Scientist: This site asks for two kinds of chemistry at once. Greasy helix faces need nonpolar side chains to cover them, but acidic and amide groups sit close by, and a proline-rich loop borders the patch. How does a nanobody satisfy all of that? The target is a DUF1844 domain-containing protein from a Myxococcales bacterium, and both chains are numbered straight along the sequences shown.

Target sequence: MTAPEPSLSDLAEFIAALALAAMGRSPIPGEELPVDRDRAQWLIGLIGKLEASLGPQVDATERQQIVQVLSQLRGLYAKL

Starting nanobody, the first working design: QVQLVESGGGSVQAGGSLRLSCAASGKTSSVAIYGWFRQAPGKEREGVAALFPKFGITYYADSVKGRFTVSLDNAKNTVYLQMNSLKPEDTALYYCAAIRFNTDPSAPSIRTYYWGQGTQVTVSA

Modelled complex:
Amino acid sequence: MTAPEPSLSDLAEFIAALALAAMGRSPIPGEELPVDRDRAQWLIGLIGKLEASLGPQVDATERQQIVQVLSQLRGLYAKL
Amino acid sequence: QVQLVESGGGSVQAGGSLRLSCAASGKTSSVAIYGWFRQAPGKEREGVAALFPKFGITYYADSVKGRFTVSLDNAKNTVYLQMNSLKPEDTALYYCAAIRFNTDPSAPSIRTYYWGQGTQVTVSA
């Protein structure tokens, strides 16, 4: 494998993309997807568990990226 | 910042194949998703394929599934769209996009899109 290994923020972003899709938000502008509120809530919760599990070894920039993504997803979910 | 340059478009007969290329430069390590989009005259732009570069996971629109393949060459930072079994309905201007999540908590949108200029694909009957 020639690519660098994914970071924890990369993993959080991948789960975030799945959560956005579950909230009907395709990465493709204007595309409508079915909303699955329970799946979205579960995926957002998974990112929350990831964030809560971060130890001191995690870079401050990477930690902030995960926190920011989680905050944005919670805000979007609350408005469903 | 990410810059994208598409190439490989052209004219082919129905049933033919083309491979599109999208050369990415700049802060490509920040890209969470590469996407291919297309827009036919008088229609809305639609998604064709997506790739998560850090996980190698791909997604396809139903209309192209089984015919199109998206891939990434990490060494060249180049995304490809292999288009097989082309139909006249695939005629469109094809765009590459790079999508990143915003790291600024004050940003108005969770994602930022960077777009290429597009490359024309024309499929004749």

Colleague: On the target, F14, A17 and L20 form much of the greasy surface, D10 and E13 bring negative charge, Q65, Q68 and Q72 bring amides, and P27 to E31 lie in the loop. One caution covers everything below: the structures and the verdicts on binding all come from computation, and none has been measured at the bench.

Scientist: Start with F52 in CDR2, which lies against target F14 and A17. Is the F52→H variant predicted to be a tighter or a looser binder than the working design?

Colleague: Much looser, by prediction, so the working design stays as it was. H52 still meets F14 but loses A17, and binder T103 also loses its contact with target Q65. Histidine is smaller and more polar than phenylalanine, which probably suits this greasy patch poorly.

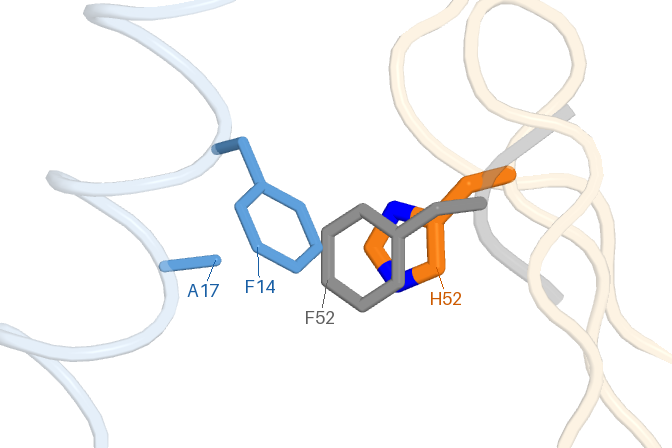
Close-up of F52→H, with the old side chain in gray, the new one in orange and target residues F14 and A17 in blue. Dashes in these pictures mark polar contacts in a single prediction; a bond that most other predictions lack is treated as absent in the text.

Scientist: Next is P105 in CDR3, which rests on target Q68. Would you expect P105→S to loosen the binder's hold?

Colleague: No, the predicted hold tightens, and this variant becomes the working design. The contacts don't explain why: S105 only grazes Q68 and Q72, less than the proline had. Serine is smaller and more polar, but that alone doesn't account for the gain.

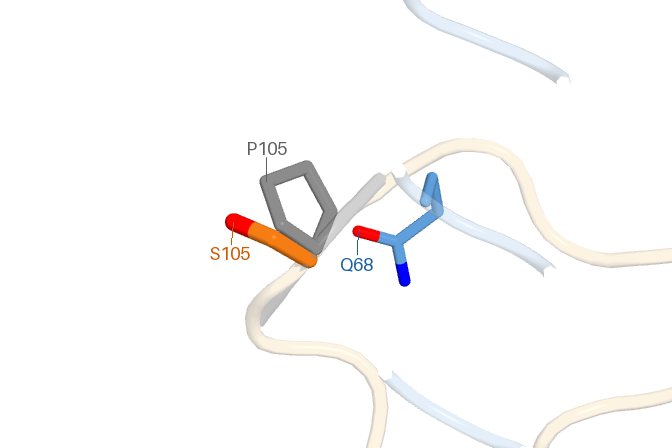
Close-up of P105→S beside target Q68.

Scientist: R111, also in CDR3, lies against target L20, and its side chain hydrogen-bonds to the backbone of R25. Should the R111→L variant bind worse than the working design?

Colleague: No, it is predicted to bind better, and it is carried forward. L111 gives up the hydrogen bond, keeps L20 and adds P27. A likely reason is that an uncharged, nonpolar side chain is a better match for those two nonpolar neighbors.

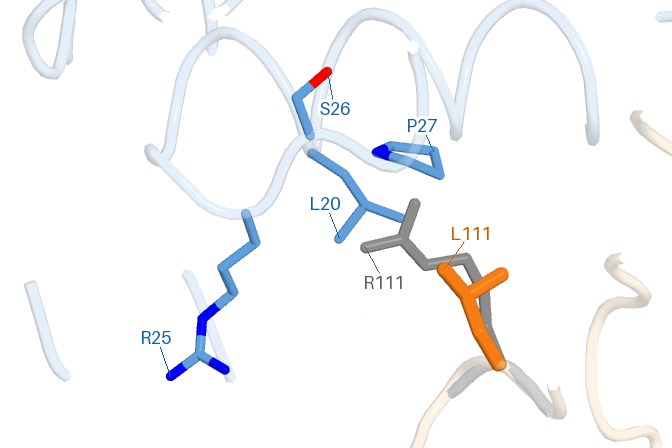
Close-up of R111→L with target residues L20, R25, S26 and P27.

Scientist: A107 sits in CDR3 at the edge of the interface, just within reach of target Q72. Does A107→S compromise predicted binding?

Colleague: No, it matches the working design, which is kept. S107 touches Q72 as lightly as alanine did. The replacement is small and the contact slight, so a neutral forecast is unsurprising.

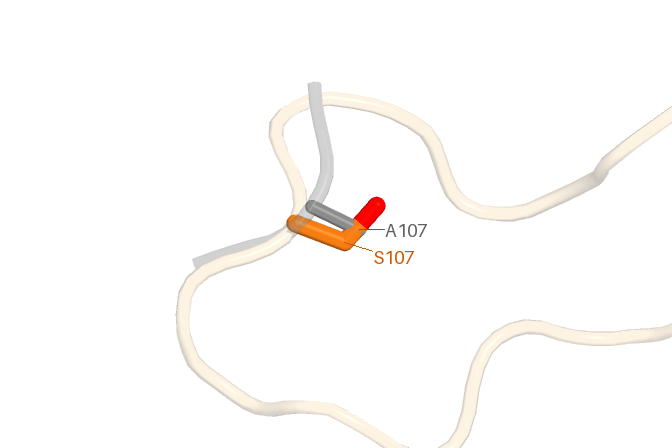
Close-up of A107→S, where no target residue is close enough to be drawn.

Scientist: S109 is another CDR3 residue with only a light touch on Q72. Is the S109→D variant expected to be tighter or looser?

Colleague: Neither; its predicted affinity is about that of the working design, which doesn't change. D109 also makes only slight contact with Q72. The added negative charge seems to matter little here, perhaps because the side chain engages so little of the target.

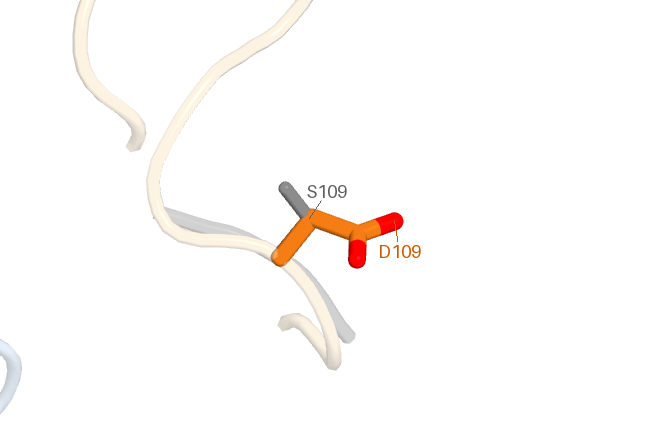
Close-up of S109→D, where no target residue is close enough to be drawn.

Scientist: F101 in CDR3 reaches target E13, A16, A17 and L20. Would F101→G loosen the hold?

Colleague: Yes, by a large margin in the prediction, and the working design stays. The model no longer places G101 with any confidence, so there are no new contacts to read. Glycine has no side chain to cover that surface, which probably accounts for much of the loss.

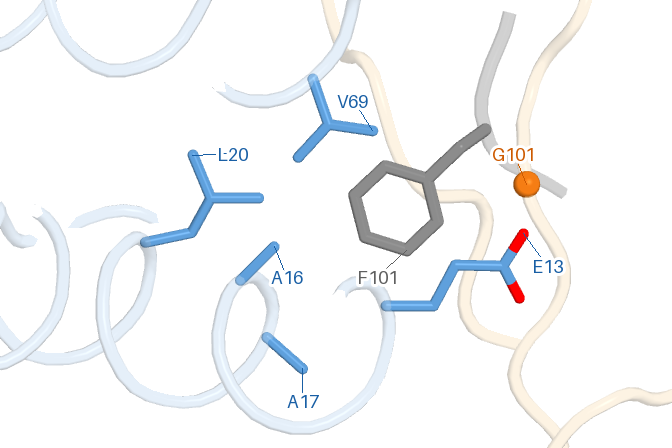
Close-up of F101→G with target residues E13, A16, A17, L20 and V69.

Scientist: Now three CDR3 replacements together: S105→P + S109→D + L111→I. Should this variant bind worse than the working design?

Colleague: No, about the same, as far as the model can tell, and the working design is retained. P105 regains fuller contact with Q68, D109 still only skims Q72, and I111 touches L20 and P27 more lightly than leucine did. Elsewhere, binder I110 gains target L76. Gains and losses may offset each other, but the combination can't show what each replacement contributes.

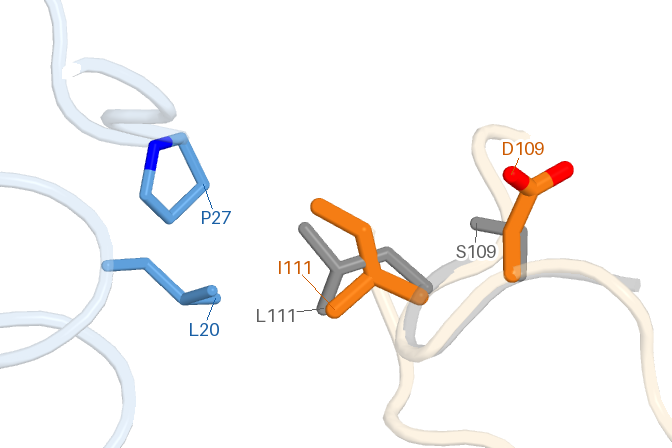
Close-up of S109→D and L111→I with target residues L20 and P27.

Scientist: Back to F52, which in the working design meets F14, A17 and I28. Does F52→L compromise binding?

Colleague: Yes, severely, according to the prediction, so it isn't carried forward. L52 keeps F14 but loses A17 and I28, and the whole binding pose shifts. Leucine is nonpolar too, so greasiness alone doesn't seem to be enough; the size and aromatic ring of phenylalanine probably matter.

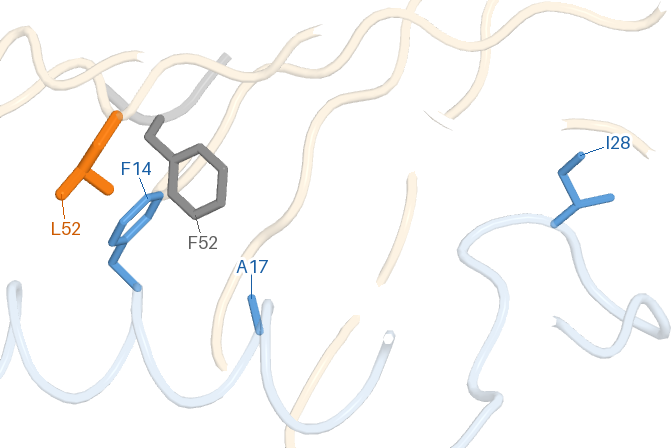
Close-up of F52→L with target residues F14, A17 and I28.

Scientist: What about F52→M + L111→K + Y113→V? Y113 is in CDR3, lightly touching target S26 and P27. Tighter or looser?

Colleague: Far looser in the prediction, and the working design stands. None of the three new side chains is placed confidently, so their contacts can't be compared with the old ones. Losing the aromatic ring at 52 and putting a charge at 111, near L20 and P27, are both plausible causes, but this variant doesn't separate them from Y113→V.

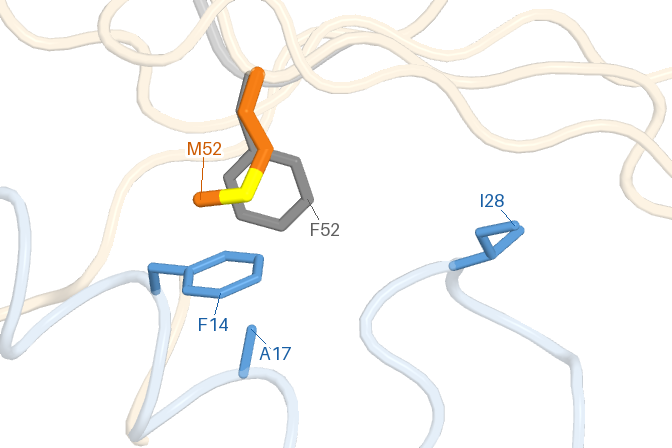
Close-up of F52→M with target residues F14, A17 and I28.

Scientist: Another triple: I57→L + T58→P + A107→S. I57 and T58 are in CDR2; I57 lies on F14, while T58 has no steady contact with the target. Would you expect a looser hold?

Colleague: No, a tighter one is predicted, and this variant becomes the working design. L57 still covers F14, P58 still has no steady contact, and S107 still only brushes Q72. Binder I33 and A50 both gain contact with target I28, which may help. A107→S was neutral alone, so the gain more likely involves one or both CDR2 replacements, though the three could also act together.

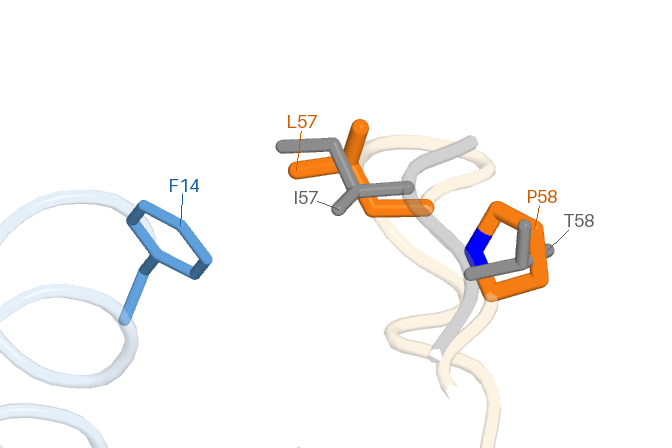
Close-up of I57→L and T58→P with target residue F14.

Scientist: Y59, at the end of CDR2, lies against target I28, P29 and E31. Should the Y59→L variant bind worse than the working design?

Colleague: Yes, it is predicted to be worse, and the working design is unchanged. L59 holds on to I28 but loses P29 and E31. Leucine is smaller and has no aromatic ring, so it probably covers less of the loop.

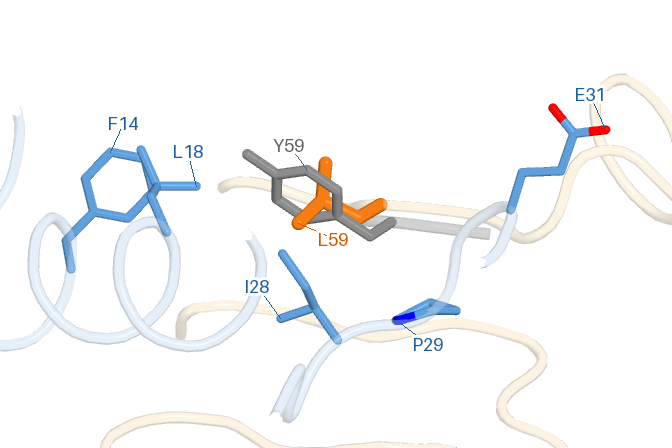
Close-up of Y59→L with target residues F14, L18, I28, P29 and E31.

Scientist: Then F55→L + F101→Y + L111→I. F55 is in CDR2, against P6, D10, L11 and F14. Does this set compromise binding?

Colleague: Yes, the model has it far weaker, and the working design stays. L55 loses D10. Y101 gains hydrogen bonds to the backbone of E13 and A17, but no longer covers A17 or L20. I111 touches L20 and P27 only lightly. Binder F37, Y59 and I99 pick up contacts with P29, F14 and P27 respectively, while I33 and A50 lose I28. Less greasy coverage is a reasonable suspect, but the blame can't be divided among the three.

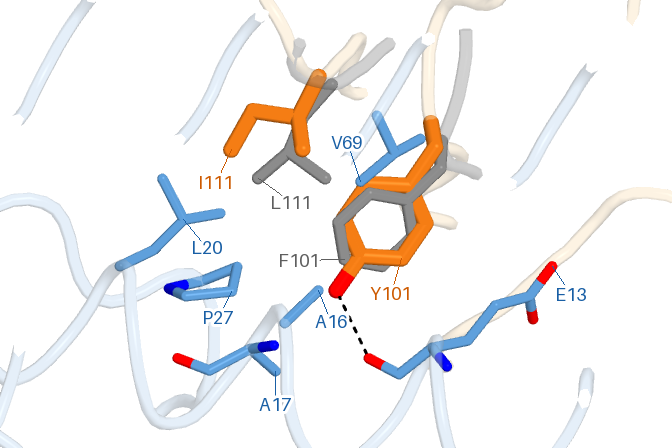
Close-up of F101→Y and L111→I with target residues E13, A16, A17, L20, P27 and V69.

Scientist: T103 in CDR3 rests on target Q65. Is T103→D predicted to be tighter or looser?

Colleague: Much looser, and it is set aside. D103 has no reliable modelled position, so its contacts can't be read. The change swaps a neutral side chain for a negatively charged one, and that charge is probably unwelcome here.

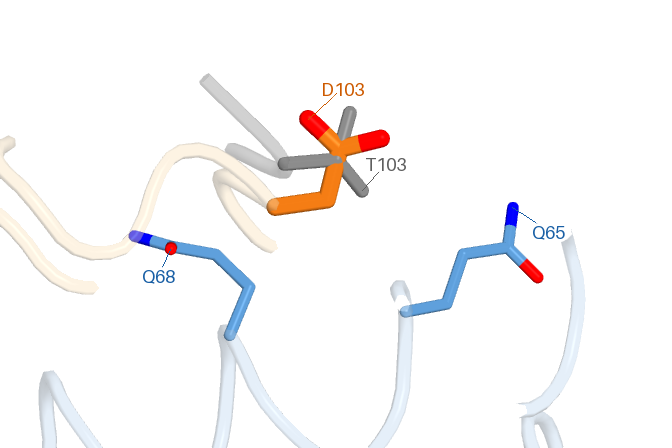
Close-up of T103→D, laid onto the earlier design's pose, with target residues Q65 and Q68.

Scientist: I99, at the start of CDR3, only grazes P27. Would I99→T loosen the hold?

Colleague: Yes, the predicted hold is weaker, though not drastically, and the working design remains. T99 grazes P27 just as isoleucine did. The differences are elsewhere: F37 gains P29, while I33 and A50 lose I28. Threonine is more polar, which may disturb the greasy surroundings indirectly.

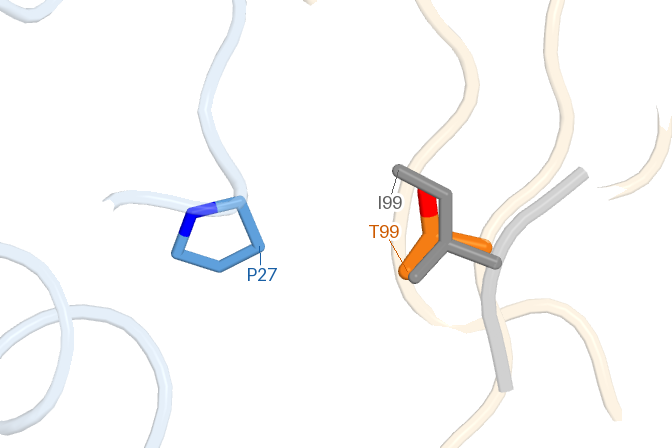
Close-up of I99→T with target residue P27.

Scientist: F52 once more, this time F52→T. Should this variant bind worse than the working design?

Colleague: Yes, far worse by prediction, so nothing changes. T52 keeps F14 but loses A17 and I28; A50 also loses I28, and Y59 loses E31. Threonine is small and partly polar, and probably leaves much of the patch uncovered.

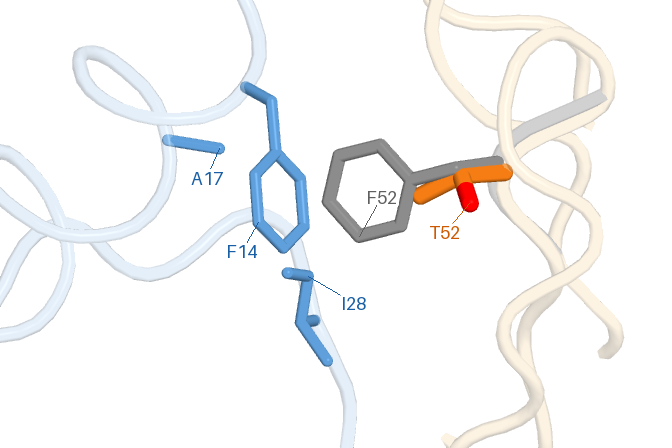
Close-up of F52→T with target residues F14, A17 and I28.

Scientist: Last, F52→Y + K54→N + N102→Q. K54 in CDR2 forms a salt bridge with target D10, and N102 in CDR3 skims Q68. Does this set compromise binding?

Colleague: Yes, the predicted loss is large, and the working design stands. Y52 keeps F14, A17 and I28. N54 still lies on D10 and hydrogen-bonds to it, but the salt bridge is gone. Q102 skims Q72 instead of Q68, and F37 gains P29. Losing the positive charge opposite D10 is a plausible cause, but the added hydroxyl at 52 can't be ruled out.

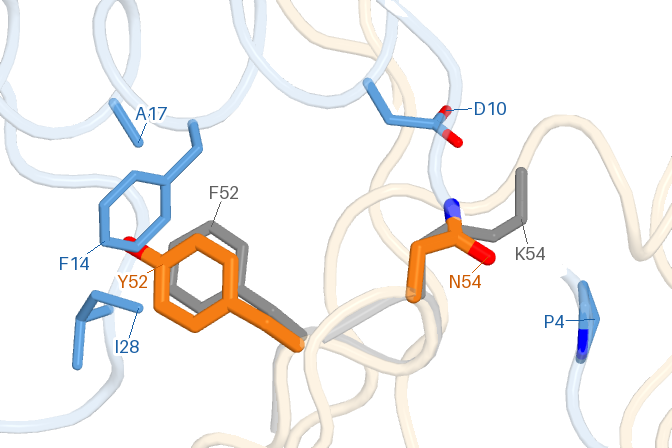
Close-up of F52→Y and K54→N with target residues P4, D10, F14, A17 and I28.

Scientist: So where does the working design end up?

Colleague: It carries I57→L, T58→P, P105→S, A107→S and R111→L, and is predicted to bind far better than the starting nanobody.

Final sequence: QVQLVESGGGSVQAGGSLRLSCAASGKTSSVAIYGWFRQAPGKEREGVAALFPKFGLPYYADSVKGRFTVSLDNAKNTVYLQMNSLKPEDTALYYCAAIRFNTDSSSPSILTYYWGQGTQVTVSA

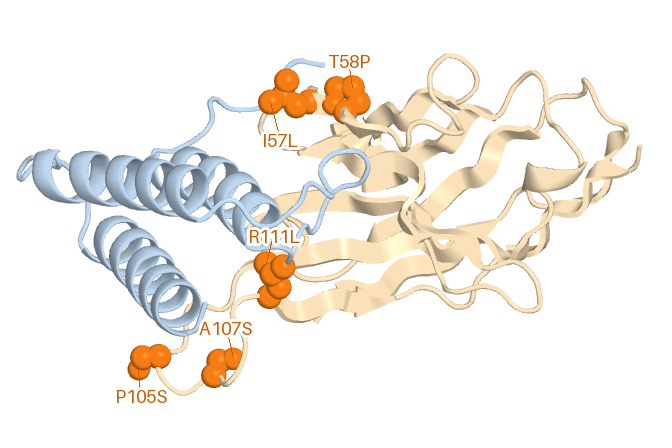
The whole final complex, with the target in pale blue, the binder in pale orange and the side chains that differ from the start as orange spheres.

Scientist: What does this target want from a binder?

Colleague: The predictions favor a large aromatic side chain at 52, over F14, A17 and I28. Histidine, leucine and threonine each cost a great deal there, and the sets containing methionine or tyrosine fared no better. They also favor phenylalanine at 101, over E13, A16, A17, L20 and V69: glycine is very costly, and tyrosine appears only in a losing set.

Around that core, tyrosine at 59 is favored over leucine for covering the loop, and isoleucine at 99 over threonine. Leucine at 111 is favored over arginine beside L20 and P27. Isoleucine there gives mixed results and lysine a poor one, always alongside other replacements. At 103, keep threonine and avoid a negative charge.

Lysine at 54, facing D10, and phenylalanine at 55 look worth keeping, but they were changed only in combinations. Positions 107 and 109 seem tolerant. At 105, serine beats proline on its own, yet a set that restores proline holds level, so that preference is less certain.